Reading a binder interface around a tryptophan

A tryptophan, with its broad, flat rings, sits in a loop of the target, a pentapeptide repeat-containing protein from an Acidimicrobiaceae bacterium. An 87-residue minibinder is modelled against it. Every structure and every effect on binding here is a computed estimate, and nothing has been measured.

Target sequence: METVEVKGYEIGPRADLAGADLTGANLGWADLEGADLKGADLKGANLKGANLGWADLTGADLKGAEADQFTHWPKGFDPEAAGVIRAYPPPRTGWR

Starting binder: NNVAYPVSDEELREMLEAVKDSKALLRIAKRYEKQPGKFLKLLAEVAEEHPELRPIIIKNAKEAAKHLPERFARRLRYVIKALEKMQ

Co-folded model of the target and the binder:
């Protein structure tokens, strides 16, 4: 009900996405709380505002994925070490 | 393309007015109860575009959170914490 479909995958809380090809996927503001993302390919994905609380990112590839201050990471995950790019807040007006 | 939650200027304008009153904000939150990500996106975009409103947004969002289902409220509280750090 609260799921969306991206690249043929059902995206939502506790989604089974182990090994999924989510390269370049737009997952902005998606709810992936508790999702199984073991070994998933998230290179270049948009994760701004995404909820990844309690998600399992073991072995996932996040190089070049974009996040922002609203992205919720699971405890112990280091997005900078994983190569995640942090989007800056927009300027007052005219951002992008 | 961004397919998750497109937003319109009309939706942002409605949110801009609603953030000033906790009951109005709650009414919009309940409208999006099945799509909490869209509500949160609208809220965050208004807060970023209007930094001067962040204190009232934080106050009213905290009040609204008391009346939402726990999964939605938890996610809203995380966004509120992020807004507090931007101050």
């Amino acid at each position: 009900m609260e799921t969306v479909e991206v690249k043929g995958y059902e995206i939502g809380p506790r989604a089974d996405l182990a090994g999924a090809d989510l390269t370049g996927a737009n997952l902005g503001w998606a709810d992936l709380e508790g999702a199984d993302l073991k070994g998933a390919d998230l290179k270049g994905a948009n994760l701004k505002g995404a909820n990844l609380g309690w998600a399992d990112l073991t072995g996932a590839d996040l190089k070049g994925a974009e996040a922002d201050q609203f992205t919720h990471w699971p405890k112990g995950f280091d997005p900078e070490a994983a190569g995640v790019i942090r989007a800056y807040p927009p300027p007052r007006t005219g951002w992008r | 393309n961004n397919v998750a939650y497109p937003v319109s200027d009309e939706e942002l304008r409605e949110m801009l007015e609603a953030v000033k009153d906790s009951k109005a904000l709650l009414r919009i939150a309940k409208r999006y109860e099945k799509q909490p990500g869209k509500f949160l996106k609208l809220l965050a975009e208004v807060a970023e575009e209007h930094p001067e409103l962040r204190p009232i947004i934080i106050k009213n969002a905290k009040e609204a959170a008391k009346h939402l289902p726990e999964r939605f409220a938890r996610r809203l509280r995380y966004v509120i914490k992020a807004l507090e750090k931007m101050q």

The tryptophan is the target's W29, and the site also includes F70 and the acidic D31 and E33. The binder faces them mainly with helices 3 and 5. Each variant is made from the best design so far and compared with it. Edited residues always belong to the binder, and the residues they touch belong to the target.

Do V to Y at position 79 and A to P at position 82 compromise recognition of the target? In helix 5, V79 rests against W29 and F70, and A82 against F70. Prediction: yes, severely. The model finds no reliable placement for the binder. Tyrosine may crowd the rings and proline may disrupt the helix, so the starting design stays.

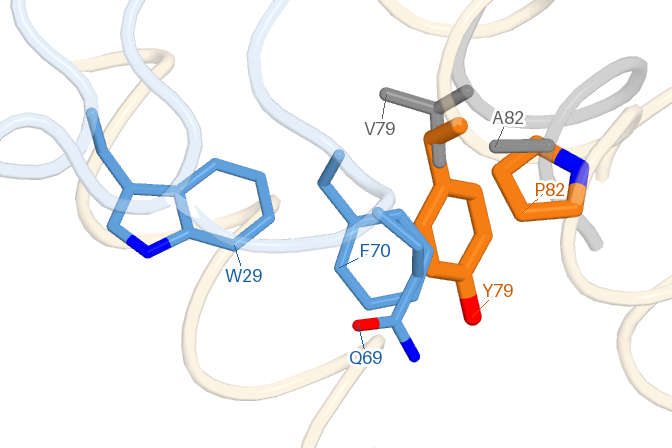
V to Y at 79 and A to P at 82 near target W29, Q69 and F70, with old side chains gray, new ones orange and target residues blue. Here and below, any dashes link polar atoms that lie close in one sampled model; the discussion ignores those that don't recur across predictions.

How does a variant with E to Y at position 33 and E to N at position 48 compare in affinity? The binder's E33, in a loop, has no steady contact, while E48 in helix 3 hydrogen-bonds to Q69 and leans on F70. Prediction: it matches the reference closely and is not kept. Y33 makes no steady contact either, and N48 only grazes Q69 and F70, suggesting that the hydrogen bond is dispensable.

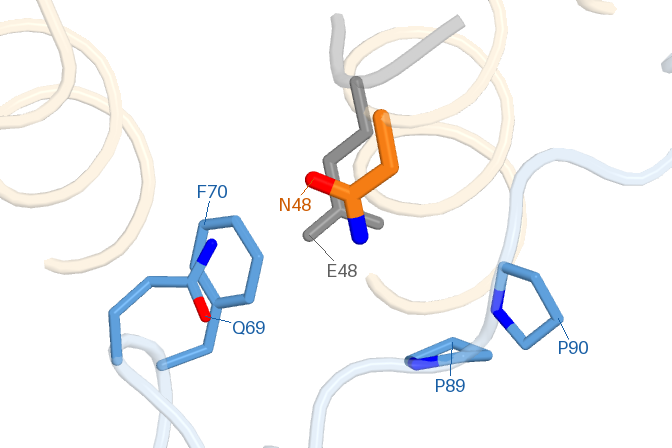
E to N at 48 beside target Q69 and F70.

What would you anticipate from L to F at position 40 and R to I at position 75? L40 in helix 3 lies against W29. R75 in helix 5 hydrogen-bonds to the backbone of W29 and G49 and lies along D31 and N51. Prediction: a decline in binding. F40 still meets W29, but the binder's V79 no longer does, and I75 only brushes N51. Isoleucine lacks arginine's reach and hydrogen-bond donors, a likely part of the cost.

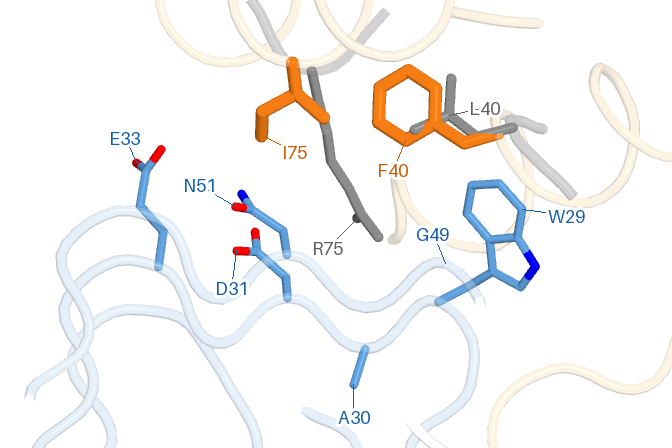
R to I at 75 and L to F at 40 near target W29, D31, G49 and N51.

Is binding preserved, improved or reduced by R to Q at position 75 and V to L at position 79? R75 bonds to the target's backbone, and V79 touches W29 and F70. Prediction: reduced. L79 keeps both ring contacts, but Q75 holds only D31. The binder's Y78 trades its bond to the T71 backbone for one to the target's E33. Polarity alone seems a poor substitute for arginine, though the leucine may also contribute.

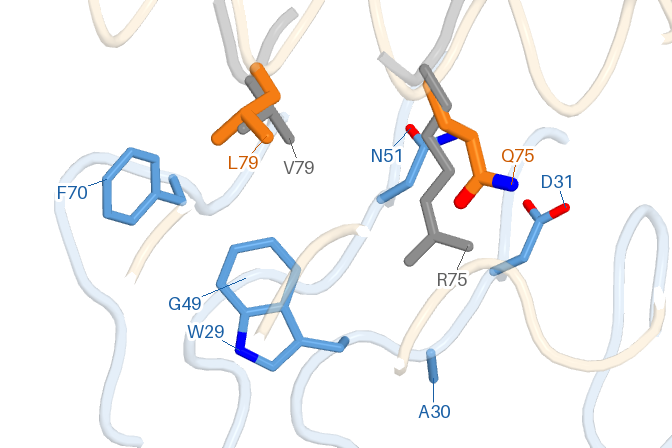
R to Q at 75 and V to L at 79 near target W29, D31, N51 and F70.

Do V to M at position 3 and L to Y at position 40 compromise recognition? V3, in a loop, grazes N26, and L40 sits on W29. Prediction: yes, recognition is compromised. M3 still only grazes N26. Y40 touches W29, but the binder's V79 and R75 lose their packing and hydrogen bond with it, and R75 gains a bond to the F70 backbone. A ring at 40 may displace its neighbors.

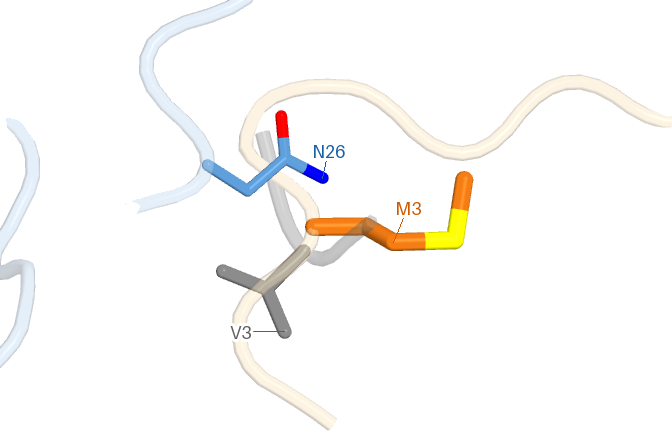
V to M at 3 beside target N26.

How does R to I at position 75 with L to F at position 83 compare in affinity? R75 supplies backbone hydrogen bonds, and L83 in helix 5 rests on F70. Prediction: it falls far short. I75 hardly reaches D31 and N51. F83 stays on F70, and the binder's M86 moves from Q69 to F70. The missing arginine bonds probably hurt, and the larger ring may add crowding.

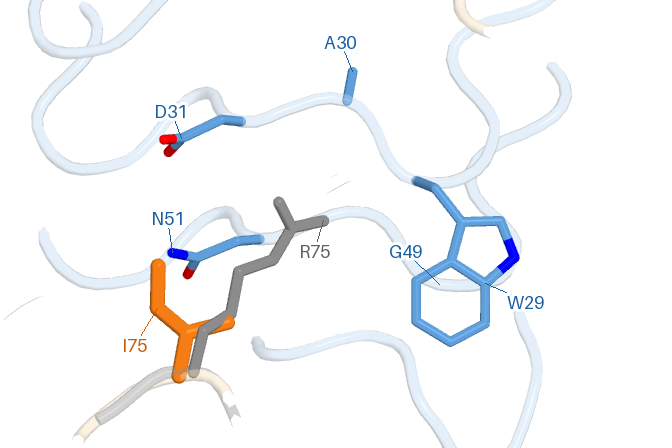
R to I at 75 near target W29, D31, G49 and N51.

What would you anticipate from K to Y at position 34 and G to D at position 37? K34, in a loop, brushes M1 and E2, and G37 in helix 3 brushes W29. Prediction: a steep decline. Y34 has no steady contact, D37 lands near the target's D31, and the binder's R75 loses its bond to W29. Repulsion between the two aspartates is a plausible cause.

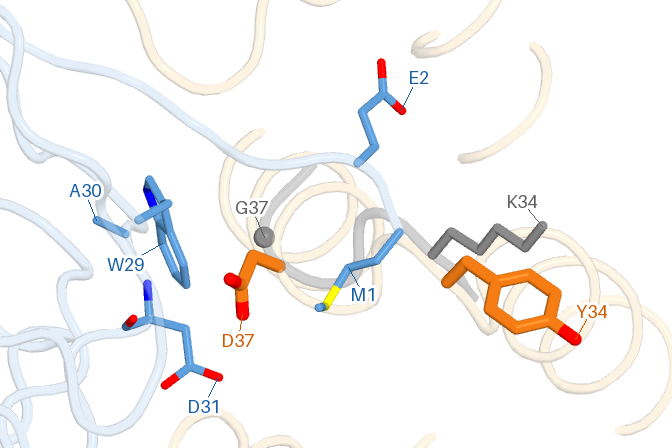
G to D at 37 and K to Y at 34 near target M1, E2, W29 and D31.

Is binding preserved, improved or reduced by R to F at position 71 and R to Y at position 74? Both arginines, in helix 5, form salt bridges with the target's E33, and R71 also pairs with D31 and touches P13. Prediction: reduced. F71 meets M1, Y74 hydrogen-bonds to H72, and the binder shifts, pulling its Y5 off W29 and its M86 off Q69. Removing both positive charges probably weakens the hold on this acidic patch.

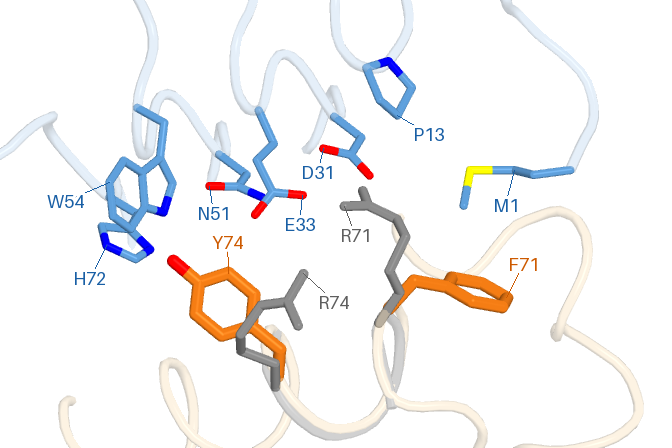
R to Y at 74 and R to F at 71 near target M1, D31, E33 and H72.

Do A to L at position 4 and Y to D at position 78 compromise recognition? A4, in a loop, grazes N26 and G28. Y78 in helix 5 lies on T71 and H72 and hydrogen-bonds to the T71 backbone. Prediction: yes, severely. L4 has no steady contact, D78 scarcely reaches H72, and the binder shifts, again losing its Y5 and M86 contacts. A short, charged side chain probably cannot cover the surface that the ring does.

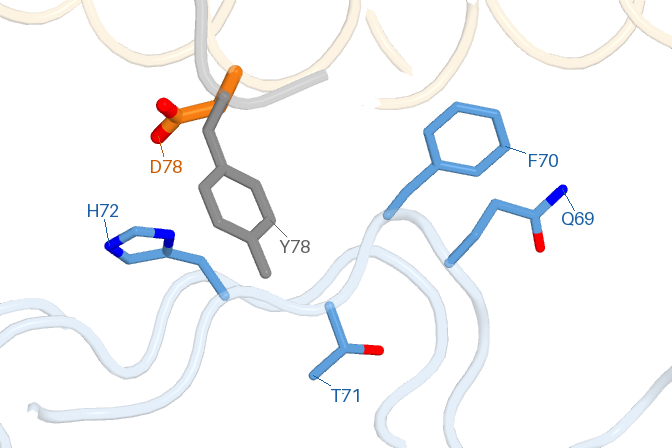
Y to D at 78 near target F70, T71 and H72.

How does L to I at position 40 with E to I at position 48 compare in affinity? L40 touches W29, and E48 meets Q69 and F70. Prediction: it falls short. I40 stays on W29, and I48 keeps F70 without the hydrogen bond. As with the other replacements at 40, the binder's V79 loses W29, which suggests that leucine's particular shape matters.

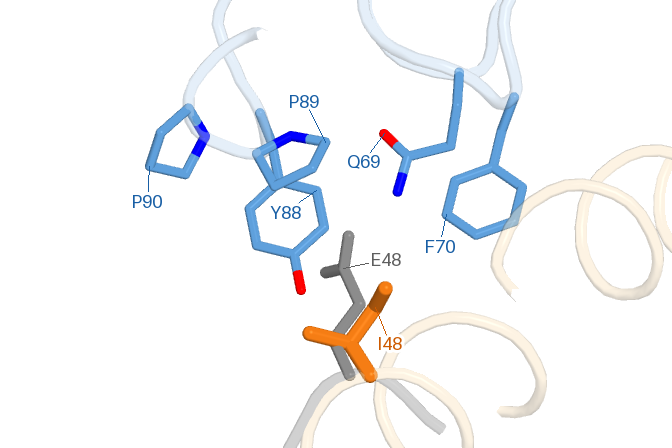
E to I at 48 beside target Q69 and F70.

What would you anticipate from E to A at position 49 and L to N at position 83? E49 in helix 3 just reaches R92, and L83 rests on F70. Prediction: a large decline. A49 has no steady contact, N83 only skims F70, and the binder shifts, taking its Y5 off W29. Polar asparagine is probably a poor partner for the ring, and losing an acid near R92 may add to the cost.

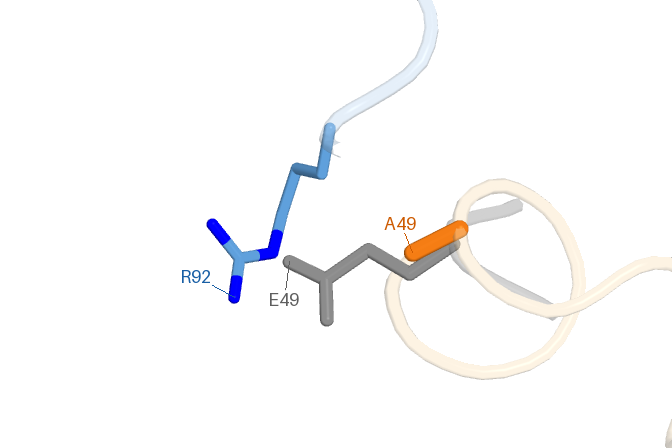
E to A at 49 near target R92.

Is binding preserved, improved or reduced by V to F at position 3 and L to K at position 83? V3 grazes N26, and L83 lies against F70. Prediction: greatly reduced. No trustworthy placement emerges, so there are no contacts to read. Burying a charge against F70 could be costly, though the edit at 3 may share the blame.

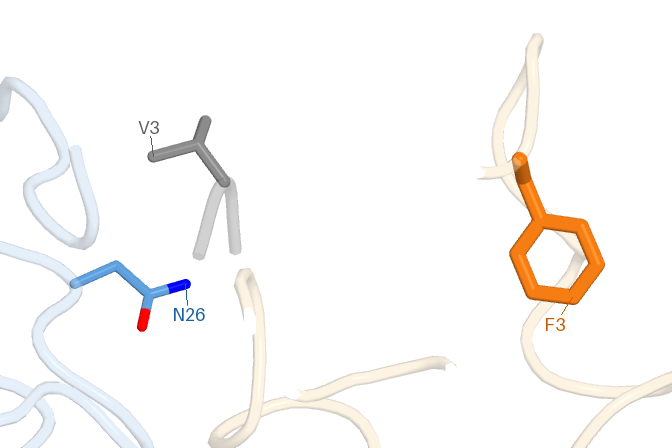
V to F at 3 near target N26, with the variant laid onto the earlier design's pose.

Do R to G at position 71 and Y to F at position 78 compromise recognition? R71 pairs with the target's D31 and E33 and touches P13, while Y78 lies on T71 and H72 and bonds to the T71 backbone. Prediction: no, recognition improves, and this becomes the best design so far. G71 has no steady contact. F78 gives up the hydrogen bond, keeps T71 and H72, and adds F70. Better ring packing may be the gain, though neither edit is tested alone. The salt bridges at 71 appear dispensable while the binder's R74 remains.

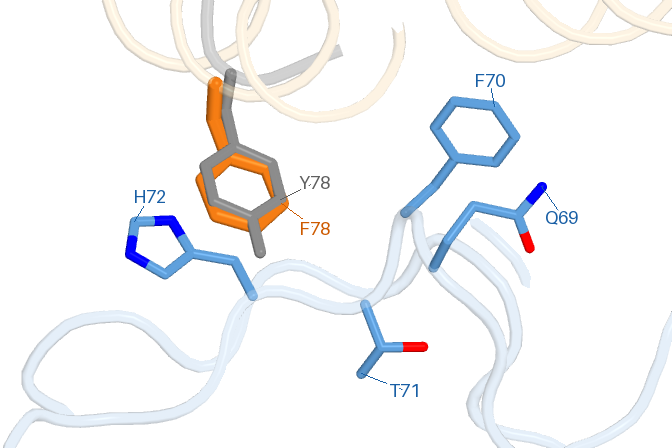
Y to F at 78 near target F70, T71 and H72.

How does N to Q at position 1 with P to S at position 6 compare in affinity? Both are loop residues without steady contacts. Prediction: it matches the reference closely and is not kept. Q1 merely brushes V6 and K7, and S6 has no steady partner, so these side chains probably matter little.

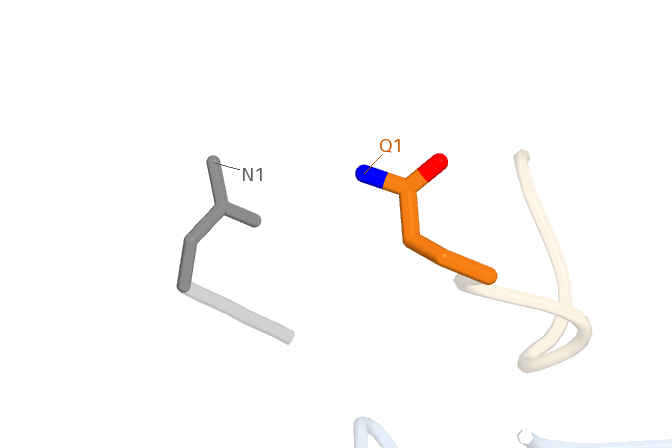
N to Q at 1, with the old binder laid onto the new pose and no target residue close enough to draw.

What would you anticipate from L to V at position 12 and K to I at position 41? In the best design so far, L12 in helix 1 touches W95, and K41 in helix 3 lies on W29. Prediction: a decline. I41 still touches W29, but V12 loses W95. Valine may be too short to reach this second tryptophan, and isoleucine may fit W29 less well than lysine's flexible chain.

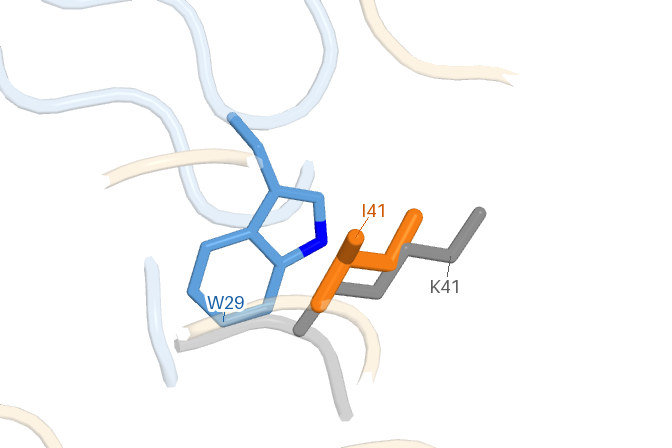
K to I at 41 beside target W29.

Is binding preserved, improved or reduced by K to M at position 41 and R to I at position 74? K41 lies on W29, and R74 forms a salt bridge with the target's E33. Prediction: greatly reduced. M41 keeps W29 and the binder's A82 gains Q69, but I74 has no steady contact. With position 71 now glycine, the lost salt bridge is a likely cause, though losing lysine's charge may matter too.

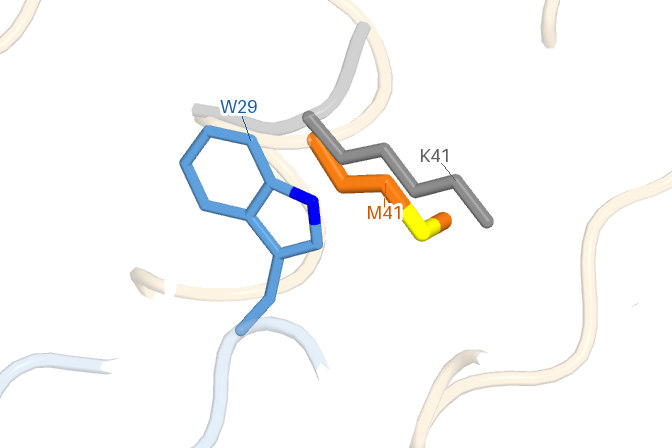
K to M at 41 beside target W29.

Do E to L at position 48 and H to M at position 50 compromise recognition? E48 bonds to Q69 and leans on F70, and H50, in a loop, touches W95. Prediction: no, recognition improves, and both edits are kept. L48 lies against F70 and P91, and M50 against R96. The binder's R13 and V46 now meet W95, with R13 also bonding to its backbone. The pair probably helps nestle the target's tail against the binder, though neither edit can take sole credit.

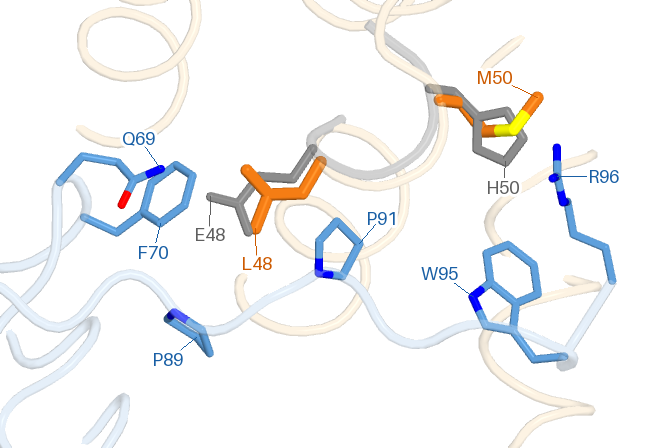
E to L at 48 and H to M at 50 near target F70, P91, W95 and R96.

The best design overall carries R to G at 71, Y to F at 78, E to L at 48 and H to M at 50. It is predicted to bind far better than the start, and its interface is modelled with confidence.

Final binder: NNVAYPVSDEELREMLEAVKDSKALLRIAKRYEKQPGKFLKLLAEVALEMPELRPIIIKNAKEAAKHLPEGFARRLRFVIKALEKMQ

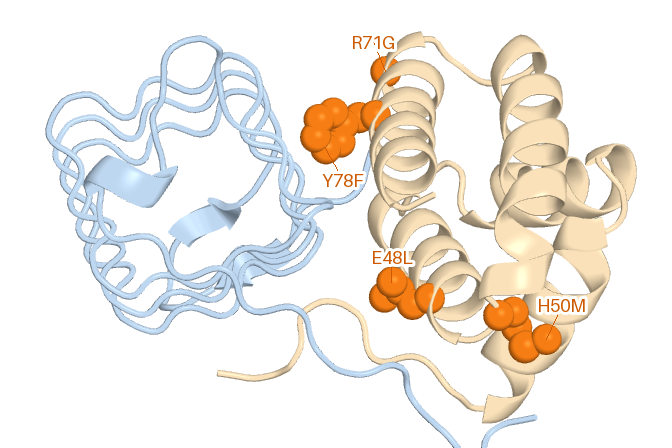
The whole final complex, with the target pale blue, the binder pale orange and side chains that differ from the start as orange spheres.

The predictions favor close, mostly nonpolar packing on the target's W29 and F70. The binder's Y5, L40, K41, A44 and V79 surround W29, while A44, L48, F78, V79, A82 and L83 cover F70. Shape seems to count as much as greasiness: every variant replacing L40, K41, V79 or L83 fares worse, although each carries a second edit.

On the polar side, the predictions favor arginine at 75 to reach the target's backbone, arginine at 74 to pair with its E33, and a ring at 78 over T71 and H72. At the target's tail, they favor leucine at 12 and 48 and methionine at 50 against P91, W95 and R96, with the binder's D9 and E49 pairing with R92 and R96. They disfavor an acid near the target's D31, bulky rings at 40 or 79, polar or charged residues at 83, and proline within helix 5.